Q: The target is a peptidase inhibitor family I36 protein from Amycolatopsis: MISVALTTAAVGTALTFAASPAFAVGSCASGNFCLFENNDFNRGNTNHWLDLRADDYDLRNNYWYDGNGNQTDDSIDNETSSVKNRIGCNVMLYQDVGGTGAKTKSISNTDDGFLANNAIGDNRLSAVDICTKD

The starting binder is a nanobody, numbered sequentially along its chain: EVQLVESGGGLVQPGGSLRLSCAASGFTFSRAYMSWVRQAPGKGLEWVADIDAGGNNKYYVDSVKGRFTISRDNAKKSLYLQMNSLRAEDTAVYYCARNPGGGPDISTILHRGQGTLVTVSS

Co-folded model of the target and the binder:
């Protein structure tokens, strides 16, 4: 019989607590268009992500979530460096609020780890058009 | 200790309505992305609805769109699901969940409650 002082869920030795995998860094669940503050989908960094499922032509009102799943006070506007598209359609990324300025199309079921190489540029995203006709 | 306590389930006829509530404690509710998920008899968990921390962005599985409404009251640390036009296939245990990933991938749930049973008798 094994008893532990800190946890009973894992059935282990004393002083053992389960180091359960956190929500995987850089993952993007099906049905979402996922934004990441850092290149390569926050690899090595569990902070600042946001998942979108609808058009948003003014990202200034959207805030990053941290590695514990809590909304921060840090607006996502002009801070996105990489994206994953799992929404099932193409998404248009716009530099300016209102859907103007430089733009980049994210193709369904693709990833872009480095928006700096796109027309929109790094840390420039201010609007998205989910399932864009263009 | 995180606690999520669902209530408001019961027996209802098809076409009827129920309002589910979830009382939250042990985490910063006003900062958390929240979901309702359900489990029909003999089936796996199914995502039903999501709401962001501010209550501004709401998403629904297609089968409940137009019938169910998710809402929250951050001052009361409470999550709600208004269910209208209920159907037999809505019969399930409904769980309040803290789910940072959102959407149909229920593997991202951090915490969920014990559930409240909704039975829609046809």
């Amino acid at each position: 019989m094994i008893s532990v002082a800190l946890t009973t869920a894992a059935v282990g030795t004393a002083l053992t607590f389960a180091a359960s995998p956190a929500f995987a860094v850089g993952s993007c669940a099906s049905g979402n268009f996922c934004l990441f503050e850092n290149n390569d989908f926050n690899r090595g960094n569990t902070n600042h992500w946001l998942d979108l499922r609808a058009d948003d032509y003014d990202l200034r009102n959207n805030y990053w979530y941290d590695g514990n799943g809590n909304q921060t006070d840090d607006s996502i506007d002009n801070e996105t460096s990489s994206v994953k598209n799992r929404i099932g359609c193409n998404v248009m990324l716009y530099q300016d609020v209102g859907g103007t300025g430089a733009k980049t199309k994210s193709i369904s079921n693709t990833d872009d780890g480095f928006l700096a190489n796109n027309a929109i540029g790094d840390n420039r995203l201010s609007a998205v058009d989910i399932c864009t006709k263009d | 200790e995180v606690q999520l306590v669902e209530s408001g389930g019961g027996l209802v006829q098809p076409g009827g309505s129920l309002r589910l509530s979830c009382a939250a404690s042990g985490f910063t509710f006003s900062r958390a992305y929240m979901s309702w998920v359900r489990q029909a008899p003999g089936k796996g968990l199914e995502w039903v609805a999501d709401i962001d921390a501010g209550g501004n962005n709401k998403y629904y599985v297609d089968s409940v769109k137009g019938r169910f409404t998710i809402s929250r009251d951050n001052a009361k640390k409470s999550l709600y699901l208004q269910m209208n036009s209920l159907r037999a296939e809505d019969t399930a245990v409904y769980y309040c969940a803290r789910n940072p990933g959102g959407g149909p991938d229920i593997s991202t749930i951090l915490h969920r409650g014990q559930g409240t049973l909704v039975t829609v008798s046809s």

What is the site like?

A: It is mostly loops, around the target's strand residues W49, D51 and L52, and it mixes aromatic, polar and charged side chains. Every structure and outcome here comes from prediction, with nothing measured.

Q: The first swap is R98L in the binder's CDR3, where no contacts can be assigned because the starting design has no reliable pose. What is the net effect on binding?

A: A predicted net loss, so the start remains the working design. The variant cannot be placed reliably either, leaving the loss unexplained.

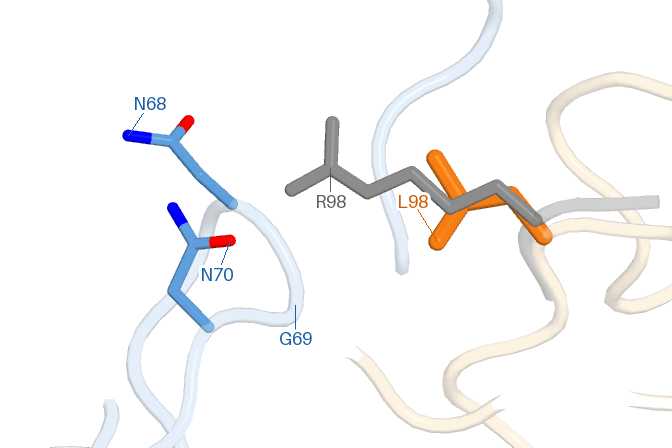
R98L is shown near target N68, G69 and N70, with the old side chain gray, the new one orange and target residues blue. Here and below, any dashes link polar atoms that lie close in one sampled model; the discussion ignores those that don't recur across predictions.

Q: Is R98N, at the same position, expected to increase affinity?

A: No, a decrease is expected, and arginine stays. The pose is still too uncertain to suggest why.

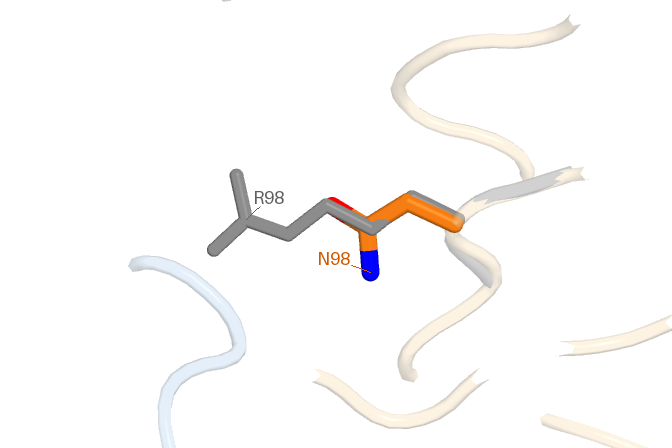
R98N is shown with the old binder laid onto the new pose and no target residue close enough to draw.

Q: P100, also in CDR3, has no assignable contacts either. Does the P100Y variant hold onto the target as well as before?

A: Yes, and it is predicted to hold better, so P100Y enters the working design. A pose emerges in which Y100 hydrogen-bonds to target W49 and rests against W49, G67 and G69. The large ring with its polar tip probably gives the loop an anchor.

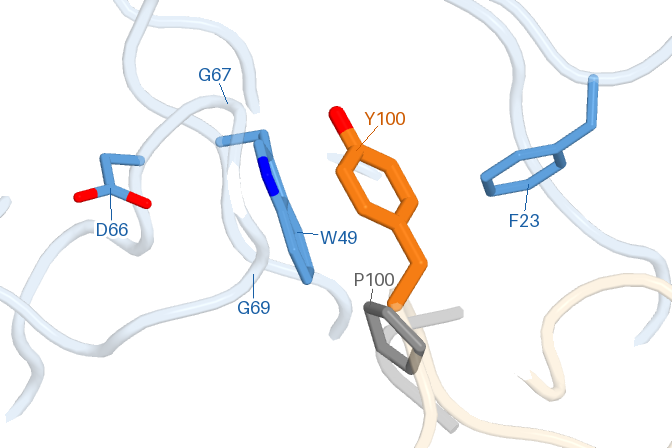
P100Y is shown near target F23, W49, G67 and G69, with the old binder laid onto the new pose.

Q: The backbone of G102 in CDR3 hydrogen-bonds to target N32. Should G102P be avoided?

A: Not necessarily; it is predicted to be neutral, though it is not kept. Proline gives up that bond and lies against target D51, perhaps an even trade.

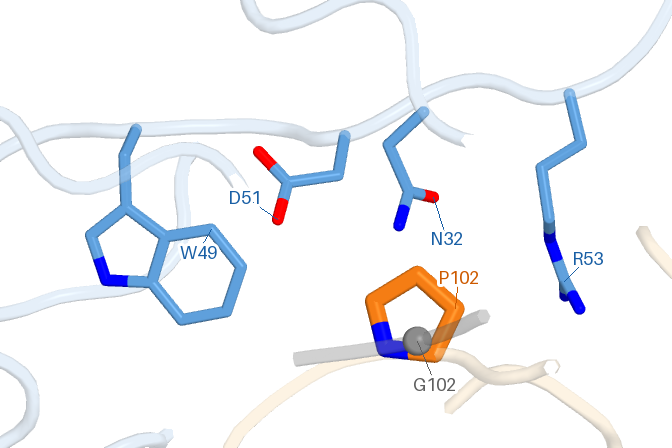
G102P is shown with target N32, W49, D51 and R53.

Q: Y33 in CDR1 hydrogen-bonds to target R53 and leans on Y65. What does Y33K do to binding?

A: It strengthens predicted binding and is carried forward. Lysine still touches Y65, while the binder's Q3, L4 and V5 gain contact with target G12. Removing the bulky ring may let the binder settle differently.

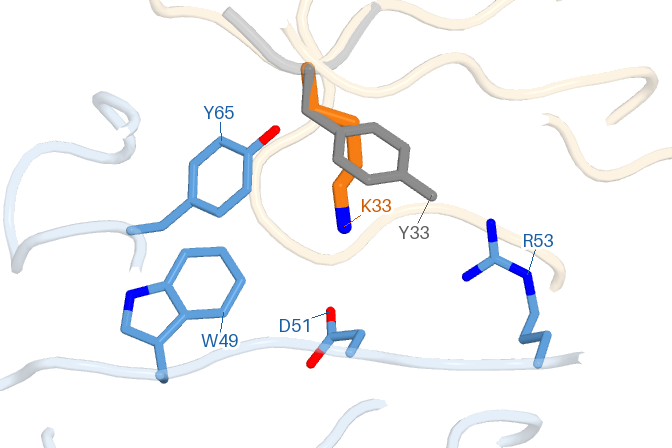
Y33K is shown with target W49, D51, R53 and Y65.

Q: With K33 now against target Y65, what is the expected outcome of K33T?

A: Probably unchanged binding, so lysine stays. Threonine hydrogen-bonds to Y65 and binder G102 gains a bond to target N32, but binder G103 and H111 lose theirs to R53 and T16. A positive charge seems unnecessary here at this stage.

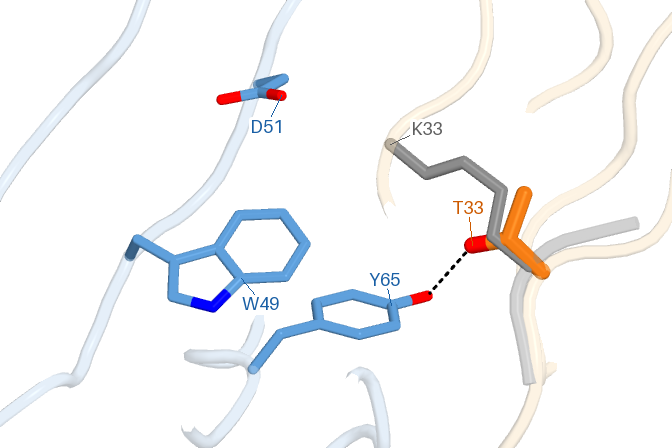
K33T is shown with target W49, D51 and Y65.

Q: D105 in CDR3 sits against target A29. What is the net effect of D105S?

A: A net gain in predicted binding, and the working design takes it. Serine only grazes target A29 and S30, while the binder's G102 backbone gains a hydrogen bond to target D51 and H111 loses its bond to T16. A small, uncharged residue may help the loop seat itself.

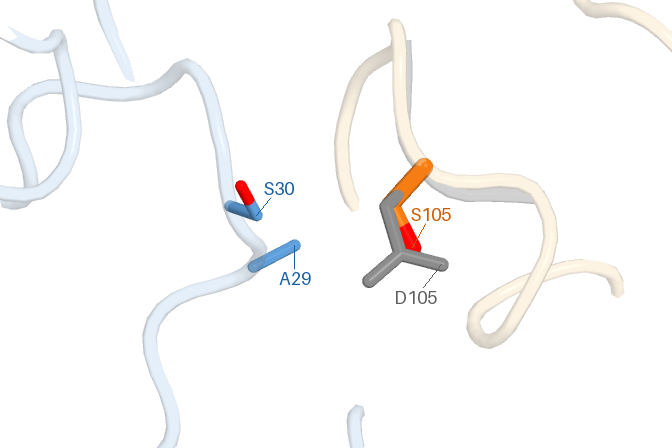
D105S is shown with target A29 and S30.

Q: R31 in CDR1 touches target N70, hydrogen-bonds to the Q71 backbone and forms a salt bridge with D73. Is R31L expected to increase affinity?

A: No, a large decrease is expected, so R31 stays. Leucine preserves the N70 contact and the backbone pairing with Q71, but cannot make arginine's side-chain bonds. Binder K33 also loses a salt bridge with target D51, and Y100 its hydrogen bonds to N47 and W49. Arginine's polar grip probably steadies the wider interface.

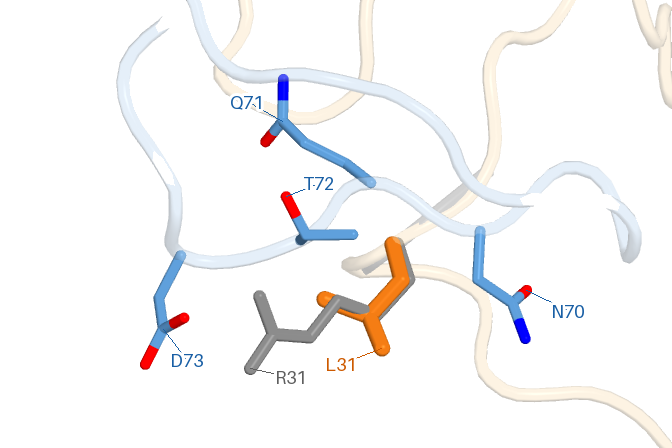
R31L is shown with target N70, Q71, T72 and D73.

Q: A53 in CDR2 nestles against target Q71, and its backbone hydrogen-bonds to Y65. Does the A53T variant hold on as well?

A: No, it is predicted to hold far less well and is dropped. The binder can no longer be placed with confidence. Threonine's branched side chain may be too big for the space, though there are no contacts to confirm that.

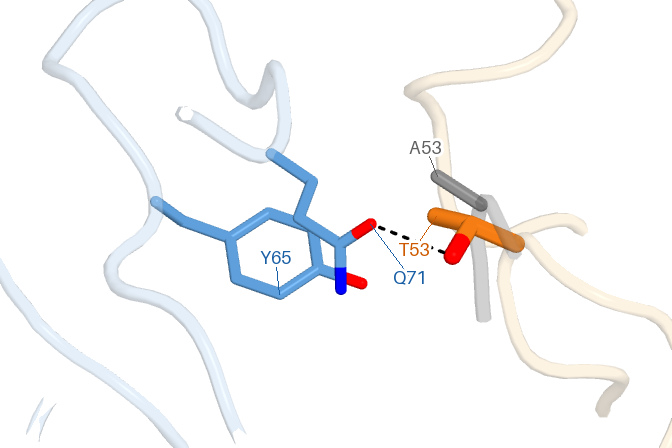
A53T is shown with target Y65 and Q71.

Q: H111 in CDR3 rests on target T16. Should H111S be avoided?

A: Not necessarily; the prediction is neutral, and histidine remains. Serine makes no lasting contact with the target, which suggests that touching T16 contributes little.

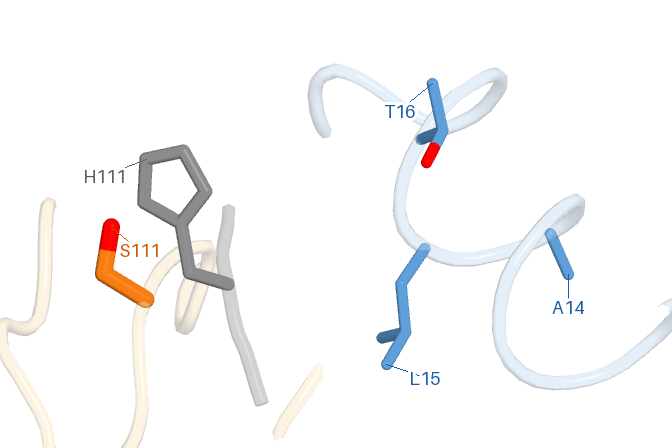
H111S is shown with target A14, L15 and T16.

Q: In the working design, R98 hydrogen-bonds to target N70 and the backbone of N68. What does R98K do to binding?

A: It weakens modelled binding and is set aside. Lysine merely brushes target N68, G69 and N70, and the binder's K33 salt bridge and Y100 hydrogen bonds disappear. Keeping the positive charge is apparently not enough to preserve the arrangement.

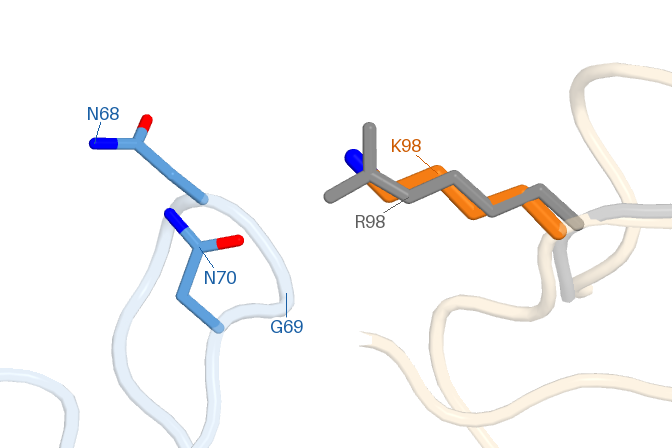
R98K is shown with target N68, G69 and N70.

Q: G103 in CDR3 hydrogen-bonds through its backbone to target N32 and R53. What is the expected outcome of G103Q?

A: Probably diminished binding, so glycine stays. The pose shifts and glutamine only skims target A29. Binder W47 and R98 gain contacts with target R53 and G69 respectively, but the K33 salt bridge and Y100 hydrogen bonds go. The loop may need glycine's small size or flexibility here.

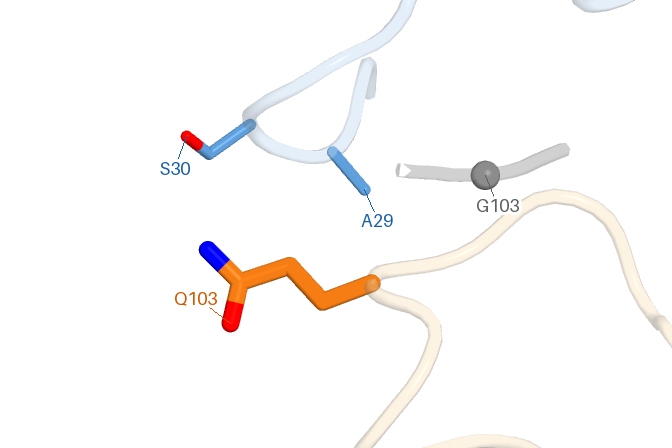
G103Q is shown near target A29 and S30, with the old binder laid onto the new pose.

Q: N57 in CDR2 hydrogen-bonds to target N62. What is the net effect of N57E?

A: A computed net loss, and the swap is not kept. Glutamate loses that bond and lies near target D56, where the negative charges probably repel. Binder K33 also ends up near the like-charged target R53, and Y100 loses its bond to N47.

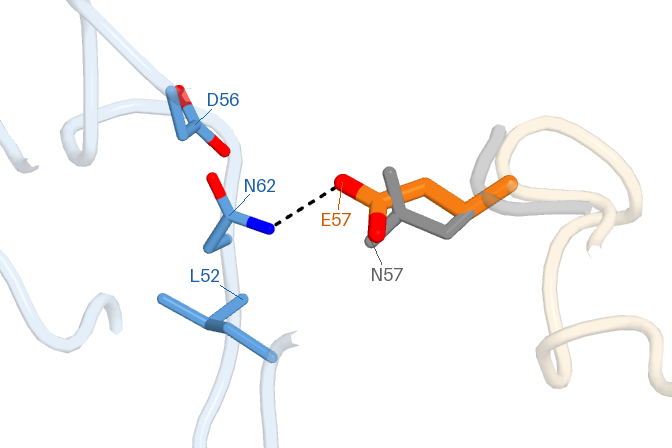
N57E is shown with target L52, D56 and N62.

Q: R98N comes up again, now with R98 bonded to target N68 and N70. Is it expected to increase affinity?

A: No, no change is expected, and R98 stays. Asparagine has no steady contact with the target, so arginine's bonds look dispensable here, and lysine's cost may have come from the disruption elsewhere. The same swap hurt the starting design, so its effect depends on the rest of the binder.

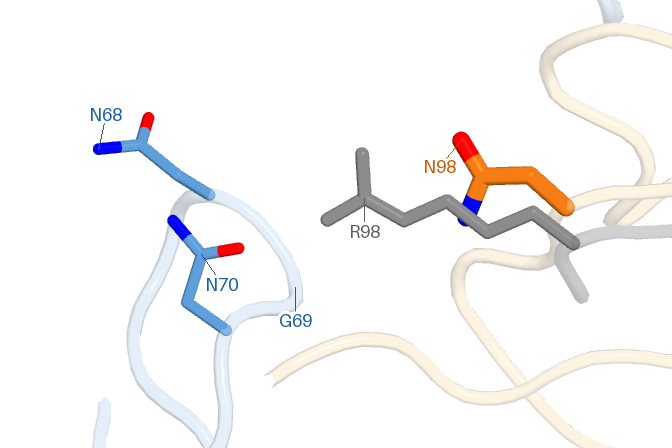
R98N is shown with target N68, G69 and N70.

Q: Y100 now lies against target F23, W49 and G67 through G69, hydrogen-bonding to N47 and W49. Does the reversal, Y100P, hold on as well?

A: No, it is predicted to hold less well, so tyrosine stays. Proline still touches F23, W49 and G69 but makes no hydrogen bond to them. Binder L110 gains contact with target A19, while K33, N57 and Y59 lose interactions with D51, N62 and A54. This supports tyrosine's role as an anchor.

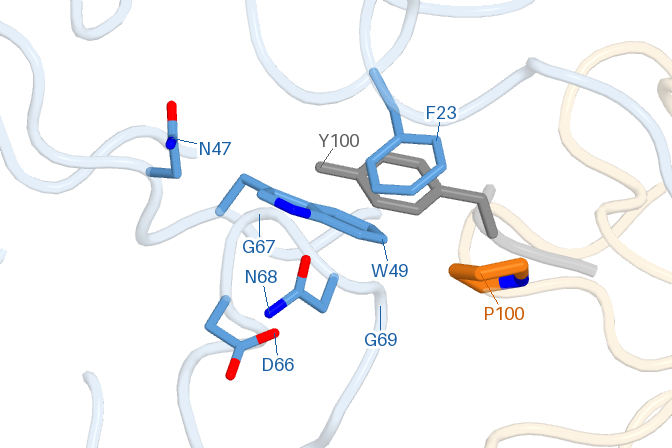
Y100P is shown with target F23, N47, W49 and D66 through G69.

Q: Back at G103, with its backbone bonds to target N32 and R53, should G103W be avoided?

A: Yes, predicted binding drops sharply, and glycine is retained. The pose moves, leaving tryptophan in glancing contact with target S20, P21 and W49. Binder W47 meets target R53, but Y100 loses its hydrogen bonds and its packing against W49. As with glutamine, there seems to be no room for the side chain.

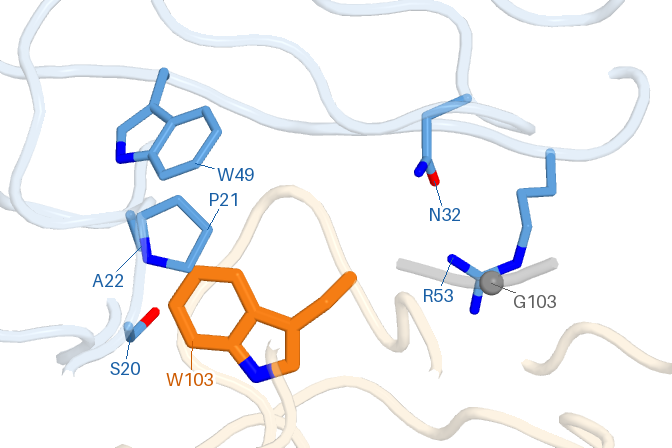
G103W is shown near target S20, P21, N32, W49 and R53, with the old binder laid onto the new pose.

Q: The G102 backbone now hydrogen-bonds to target D51. What does G102N do to binding?

A: It weakens predicted binding and is left out. Asparagine hydrogen-bonds to target N32 and the D51 backbone, and both it and binder W47 touch R53. However, binder K33 and D50 lose their salt bridges to D51 and R53, and Y100 its bond to N47. The new contacts probably displace more valuable ones.

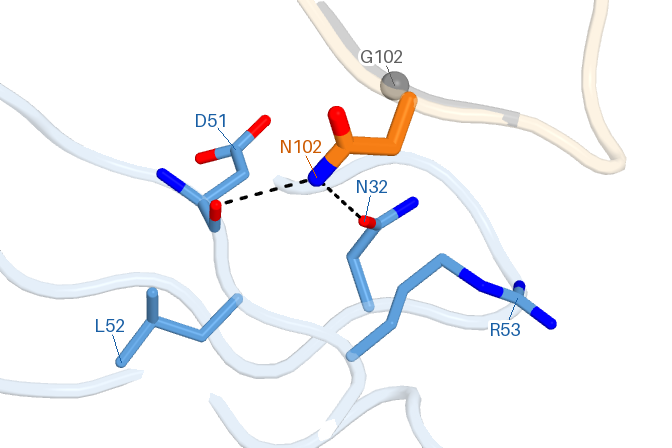
G102N is shown with target N32, D51, L52 and R53.

Q: N99 in CDR3 makes no stable contact with the target. What is the expected outcome of N99I?

A: Probably improved binding, and it joins the working design. Isoleucine makes no stable contact either, although binder K33 now rests against target W49. It may help shape the loop, but its own contacts do not explain the gain.

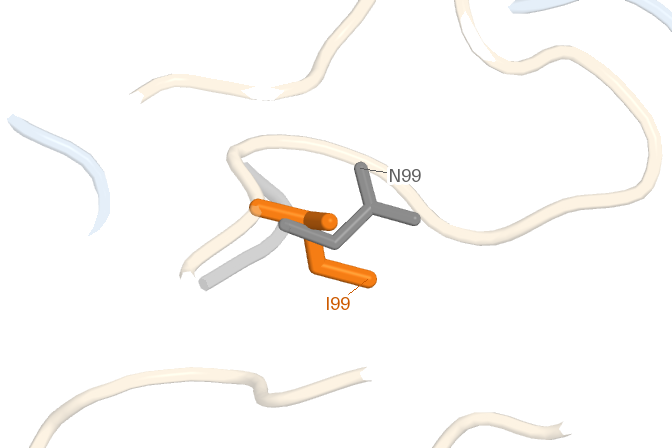
N99I is shown with no target residue close enough to draw.

Q: Which design comes out best overall?

A: The one carrying Y33K/N99I/P100Y/D105S. It is predicted to bind far better than the start, with moderate confidence in its interface. Its sequence is: EVQLVESGGGLVQPGGSLRLSCAASGFTFSRAKMSWVRQAPGKGLEWVADIDAGGNNKYYVDSVKGRFTISRDNAKKSLYLQMNSLRAEDTAVYYCARIYGGGPSISTILHRGQGTLVTVSS

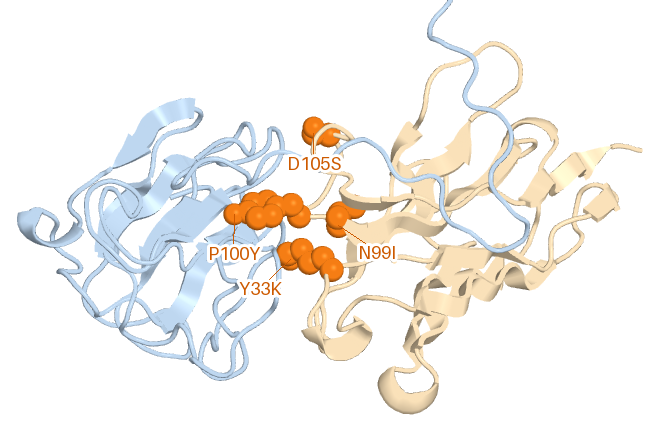
The whole final complex is shown with the target pale blue, the binder pale orange and side chains that differ from the start as orange spheres.

Q: What does this target want from a binder?

A: The predictions favor tyrosine at binder position 100, covering target F23, W49 and G67 through G69 while hydrogen-bonding to N47 and W49. They also favor arginine at 31, reaching target Q71 and D73. Binder K33 and D50 pair with the opposite charges of target D51 and R53, although threonine does as well at 33 in an earlier design and D50 is untested.

Small residues are favored where the binder's backbone does the bonding: alanine at 53 and glycine at 103. Glycine also suits 102, where proline is tolerated in an earlier design. Neutral asparagine suits 57, while serine at 105 and isoleucine at 99 seem to help indirectly. Position 111 appears to matter little, and arginine is the safest choice at 98.

The predictions argue against added bulk at 53 or 103, leucine at 31, a negative charge at 57 beside target D56, and new local contacts that come at the expense of the surrounding salt bridges and Y100's hydrogen bonds.